# Antibody mutations against a DUF952 domain-containing protein

The target is a DUF952 domain-containing protein from Anaerolinea.

Target sequence: MILFHILTASDWERARVEGTYRPESLNHEGFIHFSMRDQLLRVANTLFQGKRDLVVIEVESALLQAPLHLEPPLEGGRELFPHLYGALNLDAVRAVGRLSPEGDGAFVRFPDLHPISTHG

Starting antibody Fv, numbered sequentially along each chain: VH: QVQLVQSGAEVAKPGTSVKLSCKASGYNINIGPMQWVKQRPGQGLEWIGTIKIYYGKTGYAQKFQGKATLTADKSSKTVYMHLSSLASEDSAVYYCARLALPPTSGFDYWGQGTSVTVSS VL: DIVMTQSHLSMSTSLGDPVSITCKASQDVYDFVAWYQQKPGQSPRRLIYSASNRDIGVPDRFTGSGAGTDFTFTISSVQAEDLAVYYCQQLFDGPYTFGGGTKLEIK

Predicted complex (target, then binder):
Amino acid sequence: MILFHILTASDWERARVEGTYRPESLNHEGFIHFSMRDQLLRVANTLFQGKRDLVVIEVESALLQAPLHLEPPLEGGRELFPHLYGALNLDAVRAVGRLSPEGDGAFVRFPDLHPISTHG
Amino acid sequence: QVQLVQSGAEVAKPGTSVKLSCKASGYNINIGPMQWVKQRPGQGLEWIGTIKIYYGKTGYAQKFQGKATLTADKSSKTVYMHLSSLASEDSAVYYCARLALPPTSGFDYWGQGTSVTVSS
Amino acid sequence: DIVMTQSHLSMSTSLGDPVSITCKASQDVYDFVAWYQQKPGQSPRRLIYSASNRDIGVPDRFTGSGAGTDFTFTISSVQAEDLAVYYCQQLFDGPYTFGGGTKLEIK
């Protein structure tokens, strides 16, 4: 299945240089937060409202090396979200695009994603 | 190896309070919130509450709101449960247990239990 | 709160016989159910997680099945050391409620 993750452009650049993505959520929650397509904008508006230096990466779940589980958030609620229990191997990332808010800080448009080269 | 070691048995008078402890070792205590469970003699298991040690965030079953208070000391890797206004129905064995990863898998490690006896 | 109901408080069986213990959730909990064994005088031990997966070191005679609201825990050939109380638990939404327990007695 196709998954999406919101991160800063600087964190994405660092991950590309390092060859892997290990956000702080691994150290404090044990997993990386992902979204399905129909969850992405709600997550952006809940957690990232008004932030301007964001990208979205598109990930193919079949290429993930770490375990993936659909589960409710620890904070509460009954909606299931994809959680990746380990570092993201970058060869699972198929596309990236900028996620930009409107003038009022809201995210209303699904980002335009551009395929990335696995060699570079 | 994961270990949860609980404080010793308590005997207390009605109307007083006790503070139980659960010391964790062998894993990153910032991950996997600590759970507390009550079991009266000859009775089943009752979930009391949870504490996210890294964030300090707690949650309680409605029955234990105002009865139990969970706190944590990150430096000693210890979770505490304070039981207030003790009555005969508070006589029970109290367990700490670790919420597994993924959290939907349940409680994978349990402390040995602490017996609390409320008597005049 | 999600109520987990184990309809039998106790069950008697003979050594070597199969036994099944049921658990019903008051609403859909997907497969987010664990099963615990508590032997006399001991702490609970997780045997089954995610409805059907055996924990590390759990013998093959212990199995779990079900999803949604109806869950079953089965011991295919009861051994003497299986004398215990068995609890189901839902892990879908807090409070993480337990079933009332089913005591297995061996004739």

Every structure and outcome here reflects a computer prediction, not a laboratory measurement.

## Step 1: heavy-chain Lys52 to Arg

Swapping in Arg for heavy-chain Lys52 is predicted to make the antibody a stronger binder. In CDR-H2, the lysine rests against target Leu74. Arginine keeps that contact and forms salt bridges with target Glu29 and Glu75, while heavy-chain Tyr55 gains packing and a hydrogen bond with Glu29. Arginine's broad charged tip suits neighboring carboxylates, although this comparison cannot show that the salt bridges cause the gain. The mutation is carried forward.

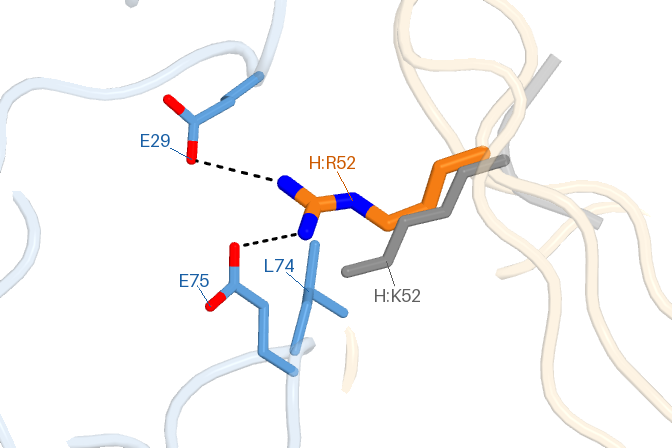
Heavy-chain Lys52 to Arg, with the old side chain in gray, the new one in orange, and target Glu29, Leu74 and Glu75 in blue. Here and below, any dashes link polar atoms that lie close in one sampled model; the text follows the consensus of the predictions, so the two can differ.

## Step 2: heavy-chain Ile31 to Val

In the heavy-chain Ile31 to Val variant, the predicted hold on the target is essentially unchanged. This CDR-H1 isoleucine lies against target Asn27, Glu29 and Gly30. Valine, a carbon smaller, trades Asn27 for His28 and keeps the rest, so either branched side chain seems adequate. The best design so far keeps Ile31.

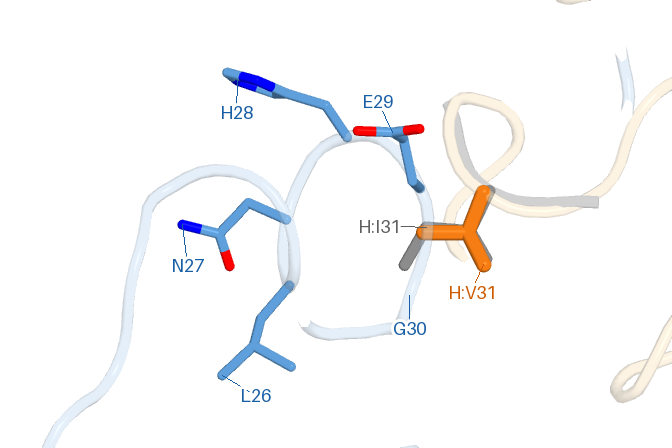
Heavy-chain Ile31 to Val beside target Leu26 through Gly30.

## Step 3: light-chain Phe32 to Met and Asp93 to Arg

Following light-chain Phe32 to Met and Asp93 to Arg, the complex shows greatly impaired predicted binding. In CDR-L1, Phe32 touches target Pro72 and Leu80, whereas methionine reaches only Pro72. In CDR-L3, Asp93 forms a salt bridge with target Arg78, and arginine puts a positive charge beside it instead. Light-chain Gln27 also loses its hydrogen bond to Arg78. Repulsion and reduced packing are both plausible causes, and the pairing cannot separate them. Neither mutation is kept.

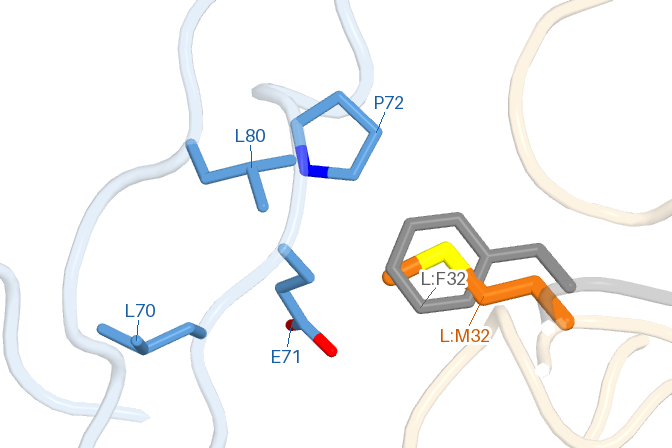
Light-chain Phe32 to Met near target Leu70, Glu71, Pro72 and Leu80.

## Step 4: heavy-chain Pro103 to Lys

Heavy-chain Pro103 to Lys strengthens predicted binding. Both residues contact target Leu74 from CDR-H3, but lysine also hydrogen-bonds to target Glu71 through its own backbone. Proline has no backbone NH to donate, which may explain the difference.

The surroundings shift too. Heavy-chain Asn30 meets target His28, heavy-chain Leu101 reaches Leu74, and light-chain Phe32 trades Leu80 for Glu71, while heavy-chain Tyr54 loses its hydrogen bond to His28. Lys103 joins Arg52 in the best design so far.

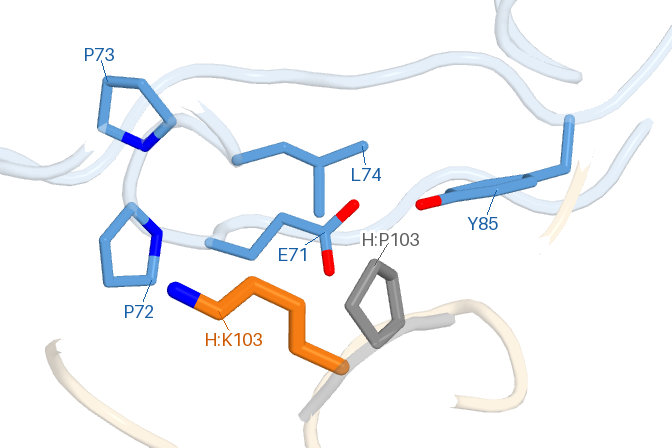
Heavy-chain Pro103 to Lys with target Glu71, Pro72, Pro73, Leu74 and Tyr85.

## Step 5: heavy-chain Gly32 to Tyr

Swapping in Tyr for heavy-chain Gly32 is expected to leave the antibody about as good a binder. Neither residue makes a lasting contact with the target from this CDR-H1 position, so the added ring apparently has nothing to grip. Gly32 stays.

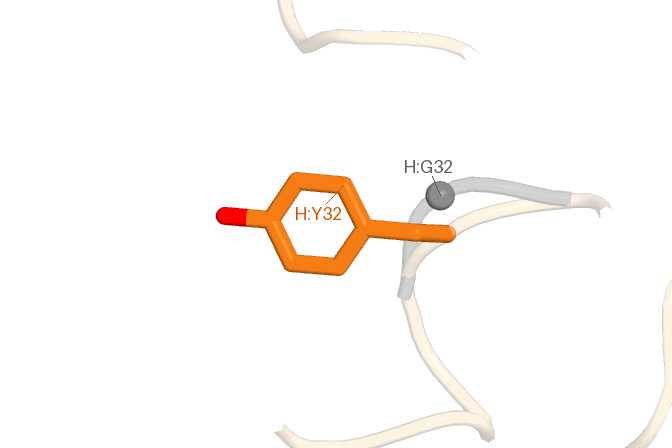
Heavy-chain Gly32 to Tyr, with no target residue near enough to draw.

## Step 6: heavy-chain Leu101 to Ile

In the heavy-chain Leu101 to Ile variant, the modelled hold on the target is weaker. Leucine in CDR-H3 spans target Leu74 and Tyr85, but isoleucine retains only Tyr85. Among other shifts, heavy-chain Lys103 gains packing with target Glu71 and Pro73, while heavy-chain Ile31 leaves Asn27 and Tyr55 stops packing against Glu29. Isoleucine is just as hydrophobic but branches nearer the backbone, suggesting that shape matters here. Leu101 is retained.

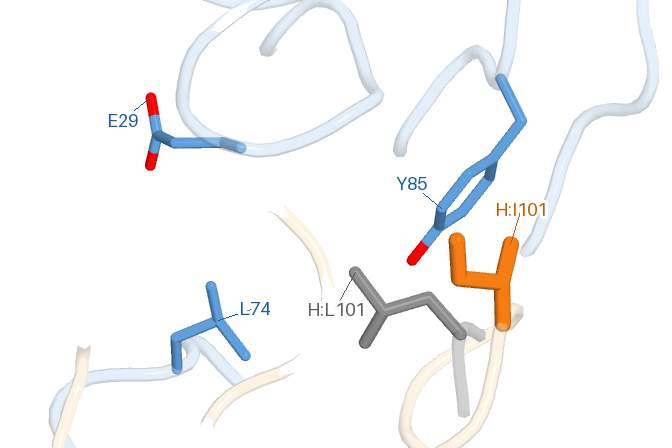
Heavy-chain Leu101 to Ile near target Glu29, Leu74 and Tyr85.

## Step 7: light-chain Phe92 to Gln

Following light-chain Phe92 to Gln, computed binding is severely impaired. The CDR-L3 ring lies against target Pro72 and Arg78. Glutamine gives up both for a hydrogen bond to the backbone of target Gly77. Light-chain Ile2 also loses Arg78, and heavy-chain Asn30 and Leu101 lose His28 and Leu74, respectively, though some packing appears elsewhere. Aromatic faces suit proline and arginine, and the new hydrogen bond probably cannot repay that loss. Phe92 remains.

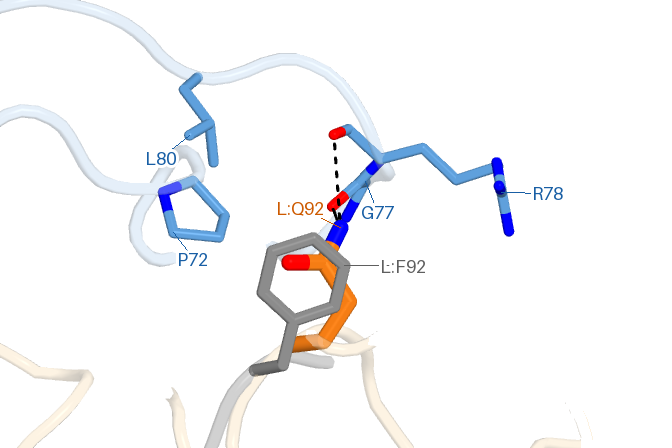
Light-chain Phe92 to Gln with target Pro72, Gly77, Arg78 and Leu80.

## Step 8: heavy-chain Ile29 to Phe and light-chain Gly94 to Ile

Together, heavy-chain Ile29 to Phe and light-chain Gly94 to Ile strengthen predicted binding. Heavy-chain position 29, in CDR-H1, has no persistent target contact before or after. In CDR-L3, Gly94 has none either, but isoleucine settles against target Gly76, whose lack of a side chain allows a close approach. That packing may help, as might an indirect effect of Phe29 on its loop, so neither gets sole credit. Both are carried forward.

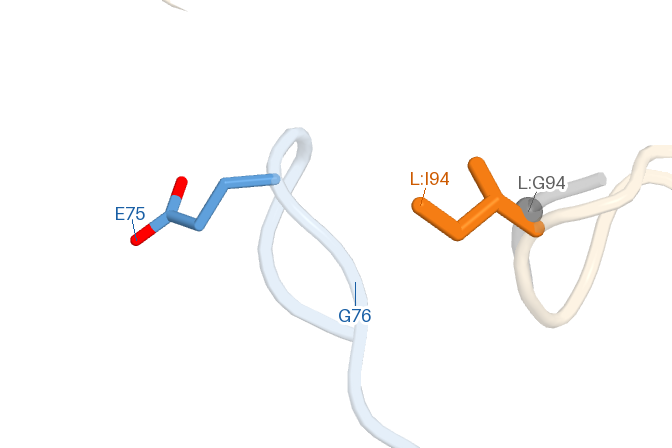
Light-chain Gly94 to Ile beside target Glu75 and Gly76.

## Step 9: heavy-chain Pro33 to Gly

Swapping in Gly for heavy-chain Pro33 is predicted to leave a weaker binder. In the best design so far, this CDR-H1 proline touches target Leu74. Glycine loses the contact, although heavy-chain Lys103 picks up target Pro72. Less nonpolar surface and a more flexible loop could each contribute. Pro33 is kept.

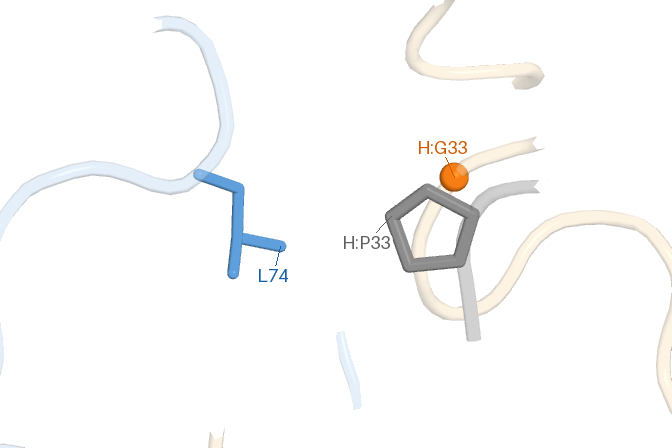
Heavy-chain Pro33 to Gly next to target Leu74.

## Step 10: light-chain Asp93 to Pro and Tyr96 to His

In the variant with light-chain Asp93 to Pro and Tyr96 to His, the predicted hold is weaker. At this stage Asp93 nestles against target Gly77 and Arg78, with a hydrogen bond to the Gly77 backbone and a salt bridge to Arg78. Proline preserves only the packing against Arg78. Tyr96, also in CDR-L3, grazes target Leu74, while histidine makes no consistent contact.

Heavy-chain Lys103 rearranges its hydrogen bonds, heavy-chain Leu101 loses Leu74, and light-chain Ile2 loses Arg78. Removing the aspartate's polar contacts is a plausible cause, but neither mutation is isolated. Both are dropped.

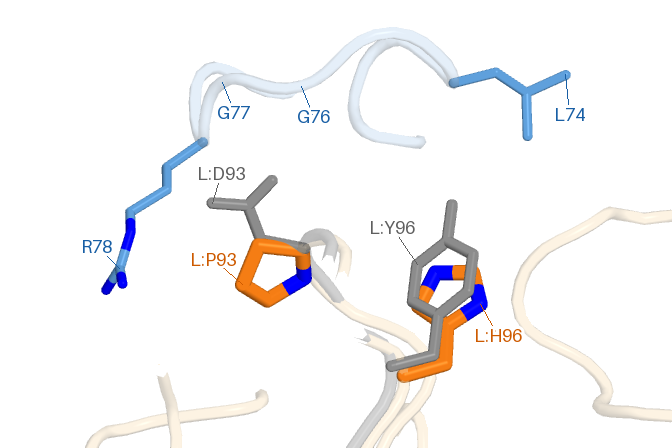
Light-chain Asp93 to Pro and Tyr96 to His with target Leu74, Gly76, Gly77 and Arg78.

## Step 11: heavy-chain Leu101 to Lys and Lys103 to Pro

Following heavy-chain Leu101 to Lys and Lys103 to Pro, the complex shows impaired modelled binding. Lys101, like isoleucine earlier, keeps target Tyr85 but misses Leu74. Pro103 still touches Leu74 but lacks the hydrogen bonds that Lys103 now makes to target Glu71 and the Pro73 backbone. Among wider shifts, heavy-chain Asn28 loses its hydrogen bond to target Asn27, and heavy-chain Pro33 leaves Leu74. Steps 4 and 6 suggest that both mutations could contribute. Neither is adopted.

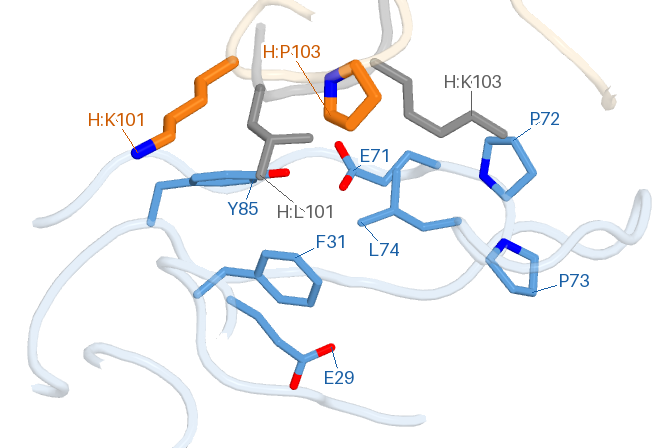
Heavy-chain Leu101 to Lys and Lys103 to Pro amid target Glu29, Phe31, Glu71 through Leu74, and Tyr85.

## Step 12: heavy-chain Arg52 to Glu

Heavy-chain Arg52 to Glu leaves predicted binding about the same. Arginine's salt bridges to target Glu29 and Glu75 and its contact with Leu74 give way to glancing contacts with His28 and Glu29. Heavy-chain Tyr55 also loses its hydrogen bond to Glu29, and heavy-chain Ile31 leaves Asn27. The contacts do not explain why this charge reversal is tolerated. Arg52 stays.

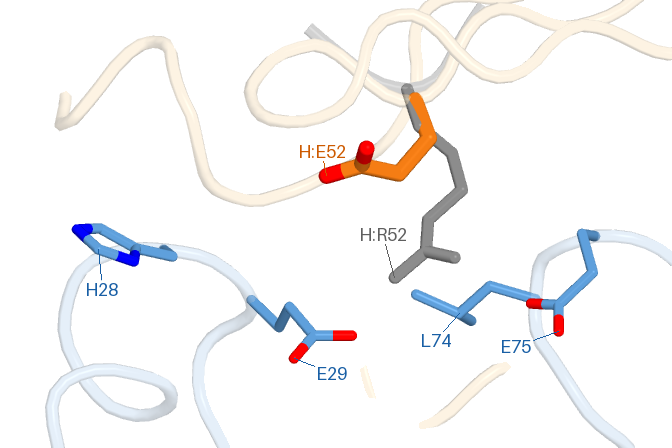
Heavy-chain Arg52 to Glu near target His28, Glu29, Leu74 and Glu75.

## Step 13: heavy-chain Arg52 to Ser

Swapping in Ser for heavy-chain Arg52 is expected to give a roughly equal binder. Serine touches and hydrogen-bonds to target Glu75, but the salt bridges, the Leu74 contact and heavy-chain Tyr55's hydrogen bond to Glu29 disappear. Together with step 12, this suggests that the design does not now depend on a positive charge here, despite the gain in step 1. The best design so far keeps Arg52.

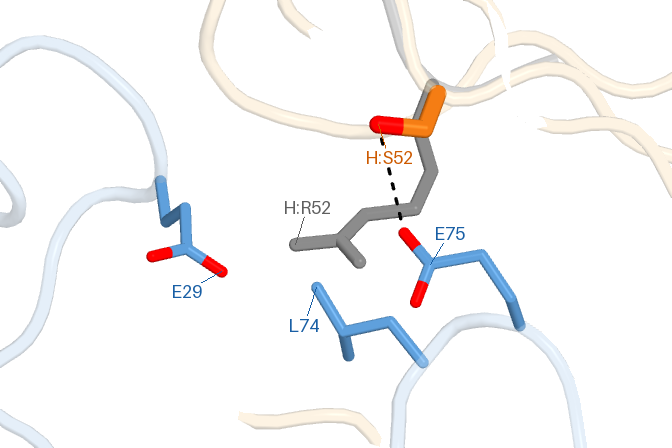
Heavy-chain Arg52 to Ser near target Glu29, Leu74 and Glu75.

## Step 14: heavy-chain Tyr54 to Asp and light-chain Tyr30 to Met

In the variant with heavy-chain Tyr54 to Asp and light-chain Tyr30 to Met, the computed hold is weaker. Each replacement keeps its partner: target His28 for Asp54 in CDR-H2, and target Leu80 for Met30 in CDR-L1. The contacts therefore offer no explanation, though lost aromatic surface or an acid near target Glu29 might matter. Both tyrosines are retained.

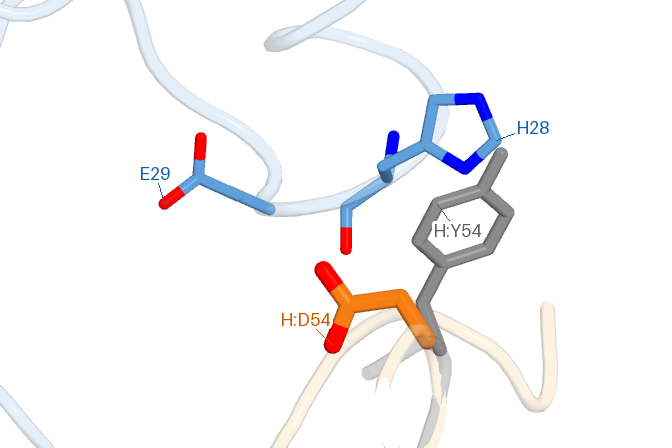
Heavy-chain Tyr54 to Asp beside target His28 and Glu29.

## The final design

The overall best is the design from step 8, with heavy-chain Ile29 to Phe, Lys52 to Arg and Pro103 to Lys, plus light-chain Gly94 to Ile. It is predicted to bind far better than the start, with a confidently modelled interface.

Final sequence: VH: QVQLVQSGAEVAKPGTSVKLSCKASGYNFNIGPMQWVKQRPGQGLEWIGTIRIYYGKTGYAQKFQGKATLTADKSSKTVYMHLSSLASEDSAVYYCARLALPKTSGFDYWGQGTSVTVSS VL: DIVMTQSHLSMSTSLGDPVSITCKASQDVYDFVAWYQQKPGQSPRRLIYSASNRDIGVPDRFTGSGAGTDFTFTISSVQAEDLAVYYCQQLFDIPYTFGGGTKLEIK

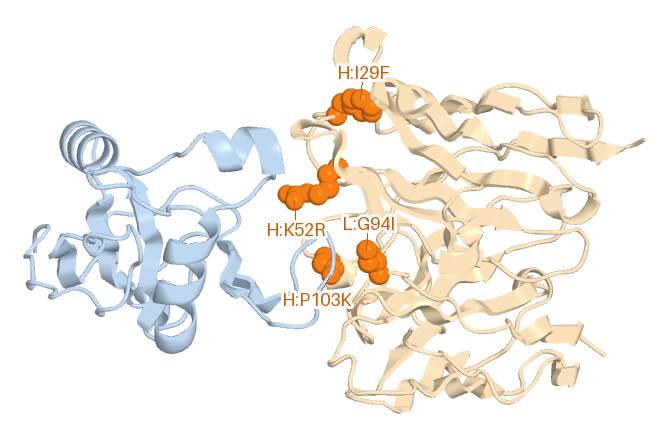
The whole final complex, with the target in pale blue, the antibody in pale orange and the side chains that differ from the start as orange spheres.

## What this target wants from a binder

The predictions favor a close fit along the target's Glu71 to Leu80 stretch. Around target Leu74, they favor heavy-chain Pro33, Leu101 reaching across to Tyr85, and Lys103 with its backbone free to hydrogen-bond. Around target Pro72, Arg78 and Leu80, they favor an aromatic ring at light-chain 92. Paired mutations also support, less firmly, an acid at light-chain 93, rings at light-chain 30 and 32 and heavy-chain 54, and light-chain Ile94 together with heavy-chain Phe29.

Near target Asn27 to Gly30, heavy-chain 31 accepts Ile or Val. Heavy-chain 52 prefers Arg to Lys at the outset, yet later tolerates Glu or Ser.

The predictions argue against Gln at light-chain 92, Gly at heavy-chain 33, Ile at heavy-chain 101, Pro at heavy-chain 103 and, probably, a positive charge facing target Arg78.